Side-chain swaps in a minibinder against a SnoaL-like protein

The starting design was a 66-residue minibinder that laid its strands across a sheet of its target, a SnoaL-like domain-containing protein from Bacillota.

Target sequence: MTTAVHTLNDYFRLFDASRTDEQAMEQLLNLFITDVEIVLNGSSRKGFKNFIDMFYQYNIDIKHMHEPWELQNNGTYESRWAVCGMSSEGTVYAKTGIDIARVNEEGQIVYLENVQENQDAFSKY

Starting binder: SLPPIAFVVRSDYSVDTDDVALEPDDTVISTFNVLIGGRPYELTLSVDPDDHLELRVVSIDPDELR

In silico complex, binder last:
């Protein structure tokens, strides 16, 4: 298992743990460079902390599942995922999508893209 | 008490409550129990023959878990 795949598996695991565990949140944020490019259904921004803070305004719980991360010819890793979560309004929901990531030689995420068929998935972000 | 939740979501962004059972041709990737919002669910991740990723979500009576 490569360093990049370790980081990217930790991303999903720490994302879920960060709901209730401040150390998990700190470890999650440390997986990224400070100005990481985050792309949400084609919309680019910088930094992961703003995304995760907004995520927890709209969601109270989440569980990620994902296929193995696969290295692509262009040097990115891809993983199809599914999540089950609970909205801040108490609704249980499920979604699927694809994450695309690039990791530097130090094992930090420098690019993370989230693609979902629902065009409104990130309308509030 | 809340009614049970049972549904399947697919990678083409469809949700189908009538198809909660796994089809014989699906390939199961993972099944496990999880708490979502403090309530137990059985989650089954699978892929159908057309390479659609599916997640089945079925609520569990807490008394059945003990």
């Amino acid at each position: 298992m490569t360093t990049a795949v370790h980081t990217l598996n930790d991303y999903f695991r720490l994302f879920d743990a960060s709901r209730t565990d401040e150390q998990a949140m700190e470890q999650l944020l440390n997986l990224f460079i400070t100005d990481v490019e985050i792309v949400l259904n084609g919309s680019s921004r910088k930094g992961f902390k703003n995304f995760i803070d907004m995520f927890y305004q709209y969601n109270i719980d989440i569980k990620h599942m994902h296929e193995p991360w696969e290295l692509q010819n262009n040097g990115t890793y891809e993983s199809r995922w599914a999540v089950c979560g609970m909205s801040s309004e108490g609704t249980v929901y499920a979604k699927t999508g694809i994450d695309i990531a690039r990791v530097n030689e130090e094992g930090q995420i420098v690019y993370l893209e989230n693609v979902q068929e629902n065009q409104d998935a990130f309308s509030k972000y | 008490s809340l009614p049970p939740i049972a549904f399947v979501v697919r990678s083409d962004y469809s949700v189908d409550t009538d198809d909660v059972a796994l089809e014989p041709d699906d390939t199961v990737i993972s099944t496990f129990n999880v708490l979502i919002g403090g309530r137990p669910y059985e989650l089954t991740l699978s892929v159908d023959p057309d390479d659609h990723l599916e997640l089945r979500v079925v609520s569990i009576d807490p008394d059945e878990l003990r």

None of these binders was made or assayed; all structures and binding effects are predictions.

At the center, binder Leu43, Leu55 and Val57 gathered around target Cys84, with both leucines also reaching target Met65. On one side, binder Gly37 formed a backbone hydrogen bond to target Asp61; on the other, binder Asp51 held target Arg80 through a salt bridge and a backbone hydrogen bond. Below, residues belong to the binder unless assigned to the target.

The first variant swapped Ile36 to Trp and Leu43 to Val, and predicted binding was far weaker. Ile36 had covered target Cys84, Gly85 and Met86, beside the central Leu43. No reliable pose emerged, so crowding by tryptophan and a gap left by valine both remain possible causes.

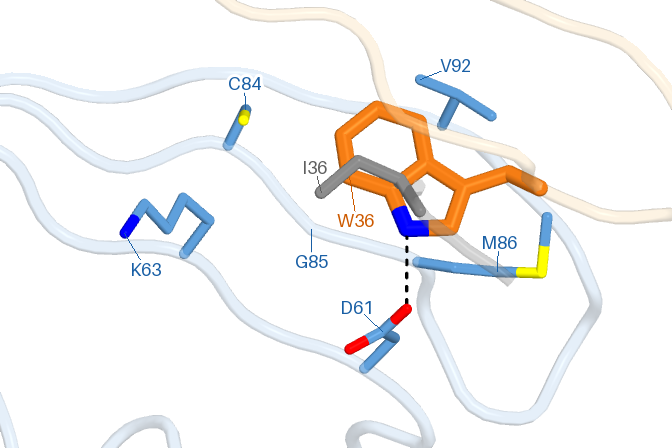
Ile36 to Trp near target Cys84, Gly85 and Met86, with the old side chain gray, the new one orange and target residues blue. The close-ups each come from a single predicted structure, whose polar contacts are dashed; some don't hold up in repeat predictions, and the text doesn't count them.

Changing Tyr41 to Asn and Asp51 to Glu also made predicted binding much weaker. The originals had touched target Val92 and Arg80, respectively, but the variant could not be placed with confidence. Losing the ring or lengthening the acid may have been responsible.

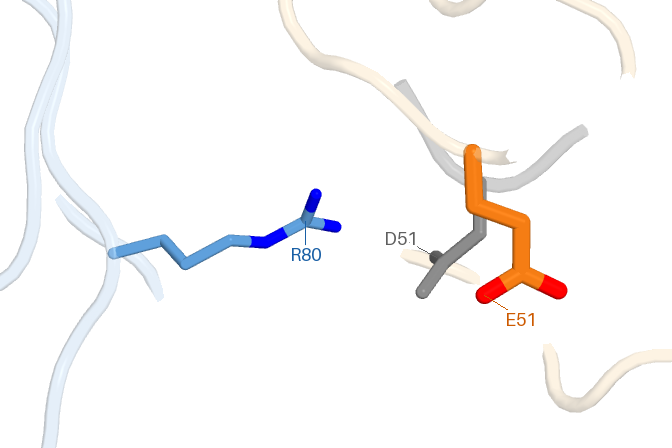
Asp51 to Glu beside target Arg80.

With Phe32 to Glu, predicted binding was far stronger. On the third strand, phenylalanine had rested on target Met65; glutamate kept that contact and added target Lys63. An acid plausibly suits this positively charged neighbor, though contacts shifted elsewhere too, with Leu43 reaching target Lys63 and Ile29 meeting target Glu67. This variant became the current lead.

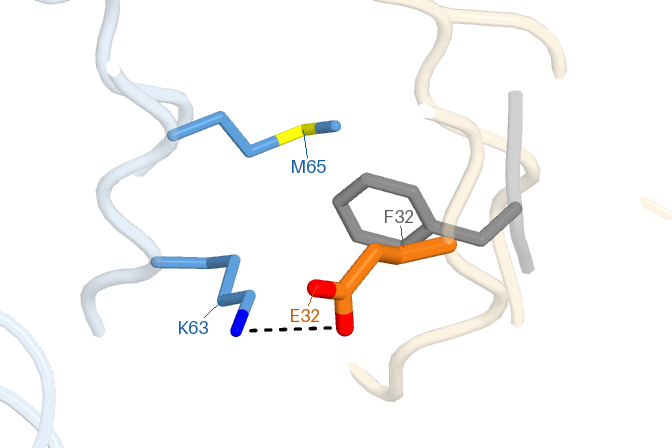
Phe32 to Glu with target Lys63 and Met65.

Val34 to Pro was expected to give a much weaker binder than the current lead. Valine had leaned on target Lys63, and the variant had no dependable pose. Proline lacks a backbone amide hydrogen and probably disrupted the third strand.

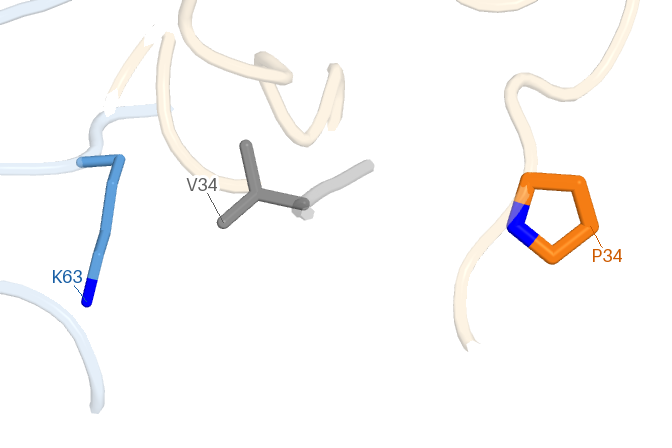
Val34 to Pro near target Lys63, overlaid on the earlier pose.

Swapping Leu45 to Tyr weakened predicted binding. This fourth-strand leucine had touched target Met65 and His66. Tyrosine kept both, added target Glu67 and Ala82, and hydrogen-bonded to the backbone of target Arg80. However, Leu53 lost target Trp81, suggesting that the ring disturbed neighboring packing.

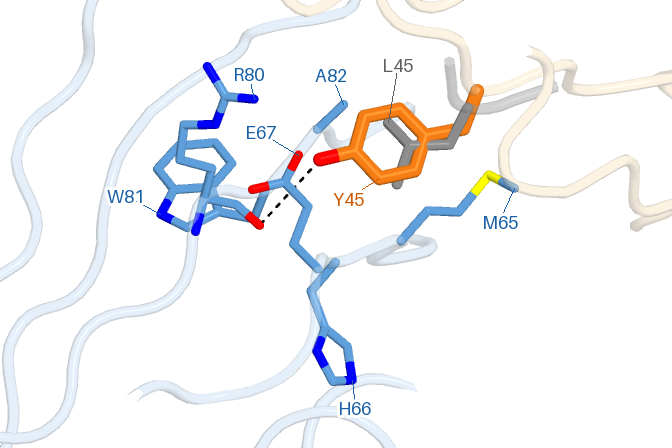
Leu45 to Tyr among target Met65, His66, Glu67, Arg80, Trp81 and Ala82.

Ser30 to Val together with Val47 to Trp gave weaker predicted binding. Both had been marginal at the interface; now Val30 pressed on target Met65 and Trp47 hydrogen-bonded to target Glu67. The cost may have been displacement, since Glu32 lost target Lys63 and Met65, and Ile29 lost target Glu67.

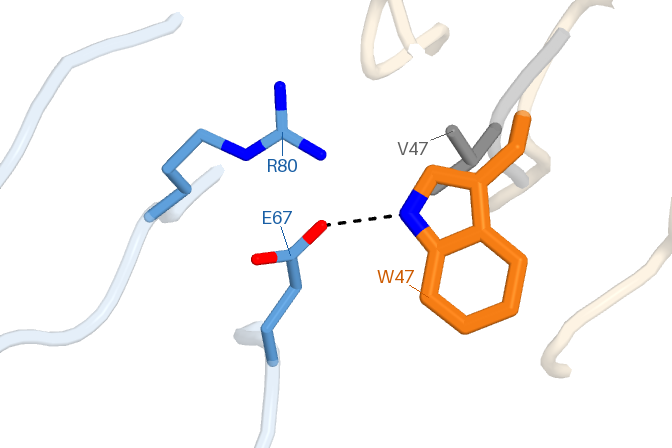
Val47 to Trp beside target Glu67 and Arg80.

The Leu43 to Lys variant was expected to be a far weaker binder. Leucine had spanned target Lys63, Met65 and Cys84, whereas lysine yielded no convincing complex. A positive charge likely fits poorly in this largely nonpolar patch beside another lysine.

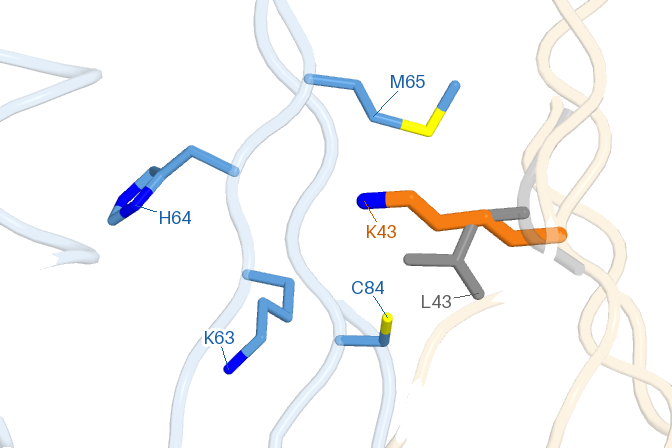
Leu43 to Lys with target Lys63, Met65 and Cys84.

After the swap of Leu53 to Trp, predicted binding was much weaker. The fifth-strand leucine had contacted target Glu67, Arg80 and Trp81, and tryptophan added target His66 and Ala82. Its bulk seems to have crowded out others: Ile29, Glu32 and Leu45 lost target Glu67, Lys63 and His66, respectively.

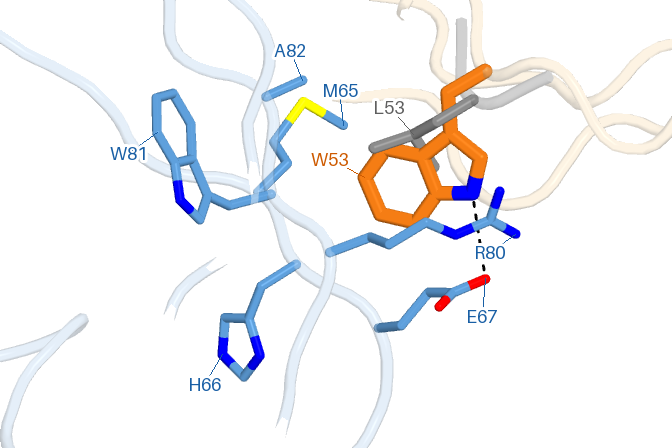
Leu53 to Trp among target His66, Glu67, Arg80, Trp81 and Ala82.

Pairing Leu35 to Pro with Ile36 to Glu sharply weakened predicted binding. Leu35 had only grazed target Asp61, while Ile36 lay on target Cys84 and Gly85. The variant's placement was uncertain; either a distorted strand or a charge replacing nonpolar packing could account for the result.

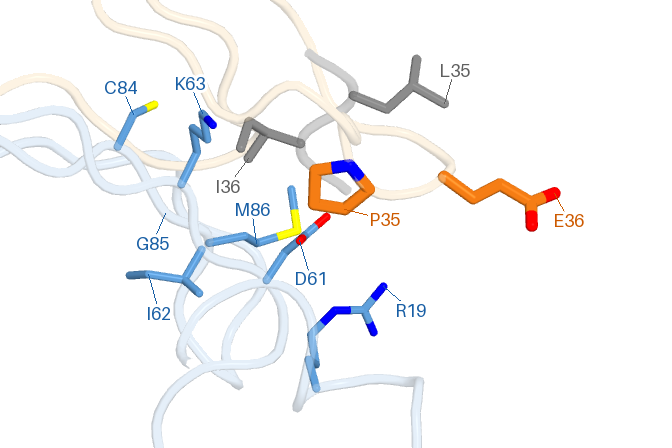
Leu35 to Pro and Ile36 to Glu, overlaid on the earlier pose near target Asp61, Cys84 and Gly85.

Leu45 to Gly with Leu55 to Val was likewise expected to bind far more weakly. Glycine gave up target His66 and scarcely reached target Met65. Valine kept target Ala82 but traded target Val83 and Cys84 for Ala94. Shortening both side chains probably left the center underfilled.

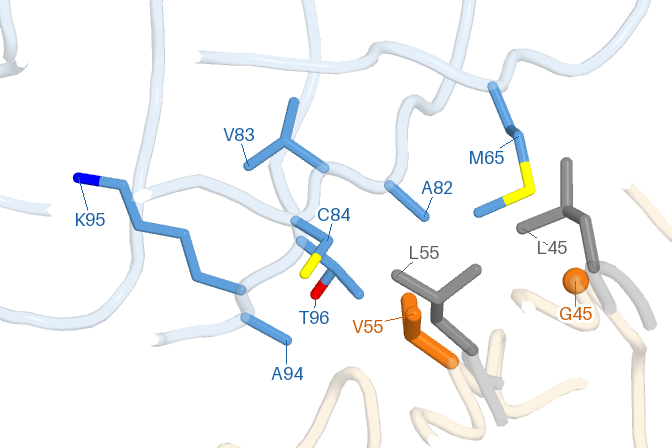
Leu45 to Gly and Leu55 to Val with target Met65, Ala82, Val83, Cys84 and Ala94.

Thr31 to Arg and Val34 to Thr left predicted binding about the same. Position 31 still only brushed target Met65, and threonine, branched like valine, stayed on target Lys63. Glu32 lost its contact with that lysine, so that contact alone may not explain glutamate's earlier benefit. Neither swap was kept.

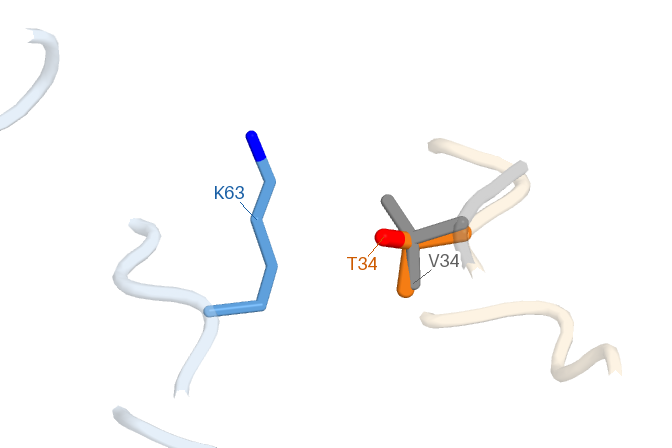
Val34 to Thr beside target Lys63.

The variant carrying Tyr13 to Gly and Tyr41 to Leu was expected to be a stronger binder. The tyrosines had rested on target Glu117 and Val92, respectively. Gly13 now only skimmed target Gln119, and Leu41 lightly touched target Cys84 and Val92. Elsewhere, Ile5 gained target Val92, and Ile36 exchanged target Cys84 for Ile62 and Met86. Removing bulk may have let the binder settle differently, though neither swap can be credited alone. Both were carried into the current lead.

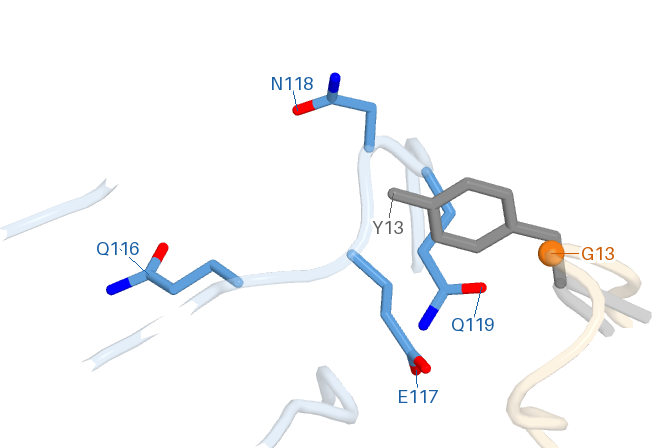
Tyr13 to Gly near target Glu117 and Gln119.

Ser30 to Ala made no appreciable difference to predicted binding. Both side chains hardly reached target Met65, so the hydroxyl appeared dispensable. Arg10 gained a backbone hydrogen bond to target Asn118 without evident benefit, and the current lead kept serine.

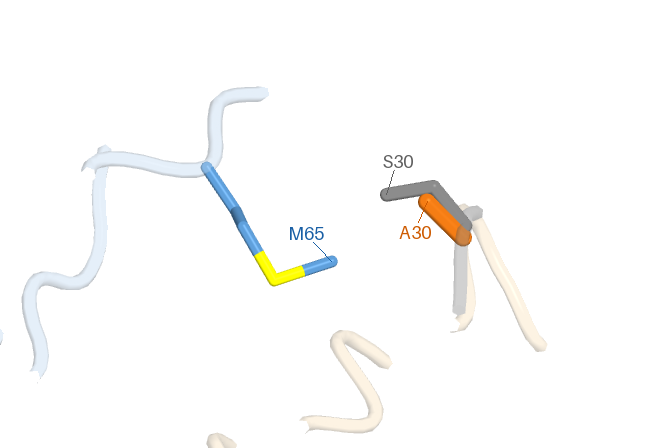
Ser30 to Ala beside target Met65.

With Glu32 to Met and Leu43 to Phe, predicted binding was weaker. Both positions still touched target Lys63 and Met65, and position 43 retained target Cys84, so these contacts do not explain the decline. The lost charge or the ring's shape may have mattered.

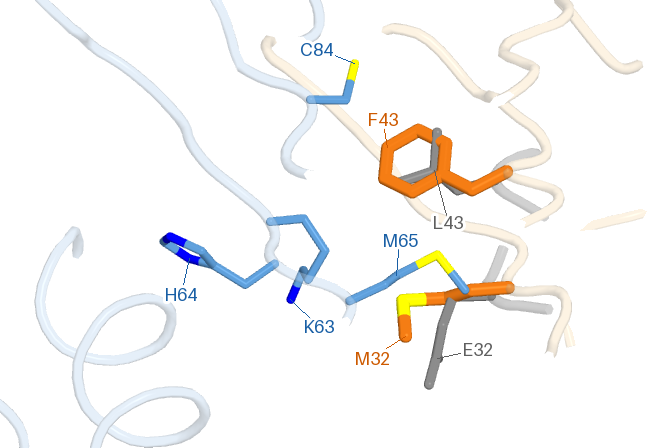
Glu32 to Met and Leu43 to Phe with target Lys63, Met65 and Cys84.

Swapping Phe7 to Ile left predicted binding essentially unchanged. The first-strand ring had contacted target Val92, Tyr93, Ala94 and Phe122, whereas isoleucine merely grazed target Val92. Packing regained by Ile36 on target Cys84 and Leu55 on target Val83 may have compensated. The swap was not retained.

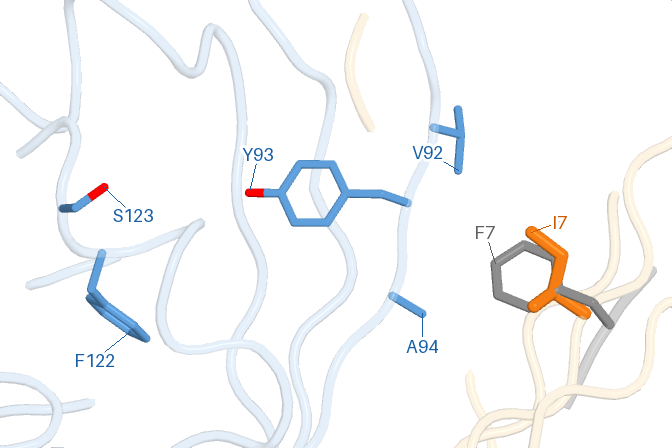
Phe7 to Ile near target Val92, Tyr93, Ala94 and Phe122.

Pro4 to Val with Leu35 to Ile was expected to bind about as well as the current lead. Loop position 4 had no lasting target contact in either form, and position 35 remained at the fringe of target Asp61, which plausibly explains the tolerance. The current lead stood.

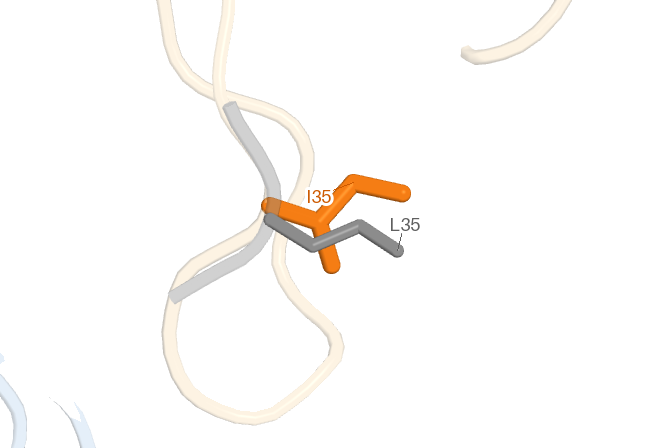
Leu35 to Ile, with no target residue near enough to be drawn.

Combining Glu32 to Pro with Gly37 to Tyr made predicted binding far weaker. Glu32 had engaged target Lys63 and Met65, and Gly37 had bonded to target Asp61; the variant had no trustworthy pose. Proline may have broken the strand, or tyrosine may have strained a loop that needed glycine's flexibility.

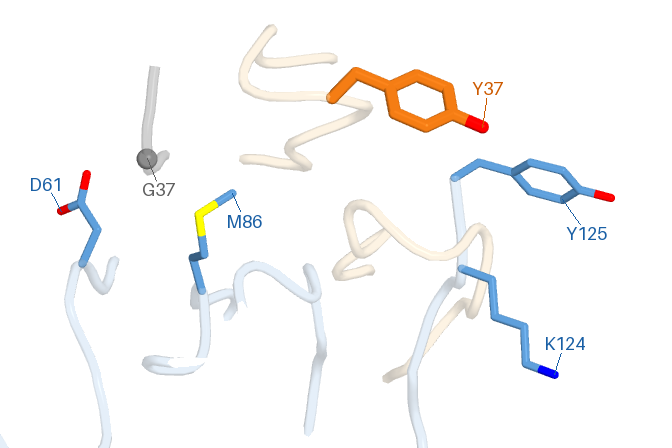
Gly37 to Tyr, overlaid on the earlier pose near target Asp61, Met86, Lys124 and Tyr125.

The best design overall carried Tyr13 to Gly, Phe32 to Glu and Tyr41 to Leu. Its interface was modelled with confidence, and it was expected to be a far stronger binder than the start.

Final binder: SLPPIAFVVRSDGSVDTDDVALEPDDTVISTENVLIGGRPLELTLSVDPDDHLELRVVSIDPDELR

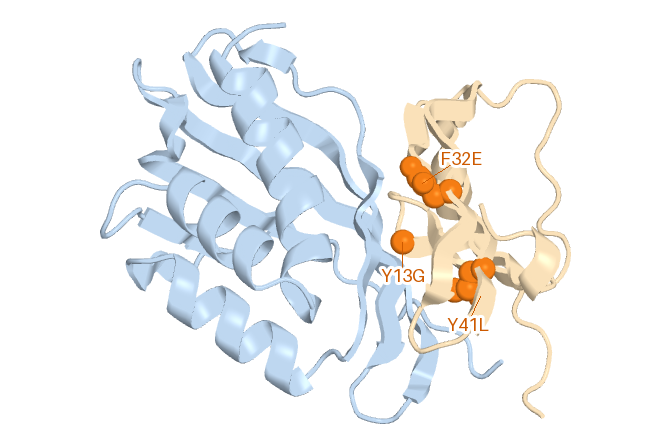
The final complex, with the target pale blue, the binder pale orange and side chains that differ from the start as orange spheres.

Against this target, the predictions favor medium-sized nonpolar side chains across the sheet: Leu43, Leu45, Leu55 and Val57 over target Met65, Ala82 and Cys84, flanked by Leu53 at target Trp81 and Ile36 at target Gly85 and Met86. Around them, they favor glutamate over phenylalanine at position 32 and accept a small branched residue at 34, both beside target Lys63. They also support keeping Asp51 at target Arg80 and Gly37 at target Asp61, and using residues smaller than tyrosine at 13 and 41, with 41 still nonpolar, although these positions were changed only in pairs.

The predictions disfavor proline in the third strand, a positive charge at 43, and shrinking the central leucines or replacing them with aromatic rings. Larger side chains often reached more of the target while predicted binding weakened, so a new contact is best weighed against the packing it displaces.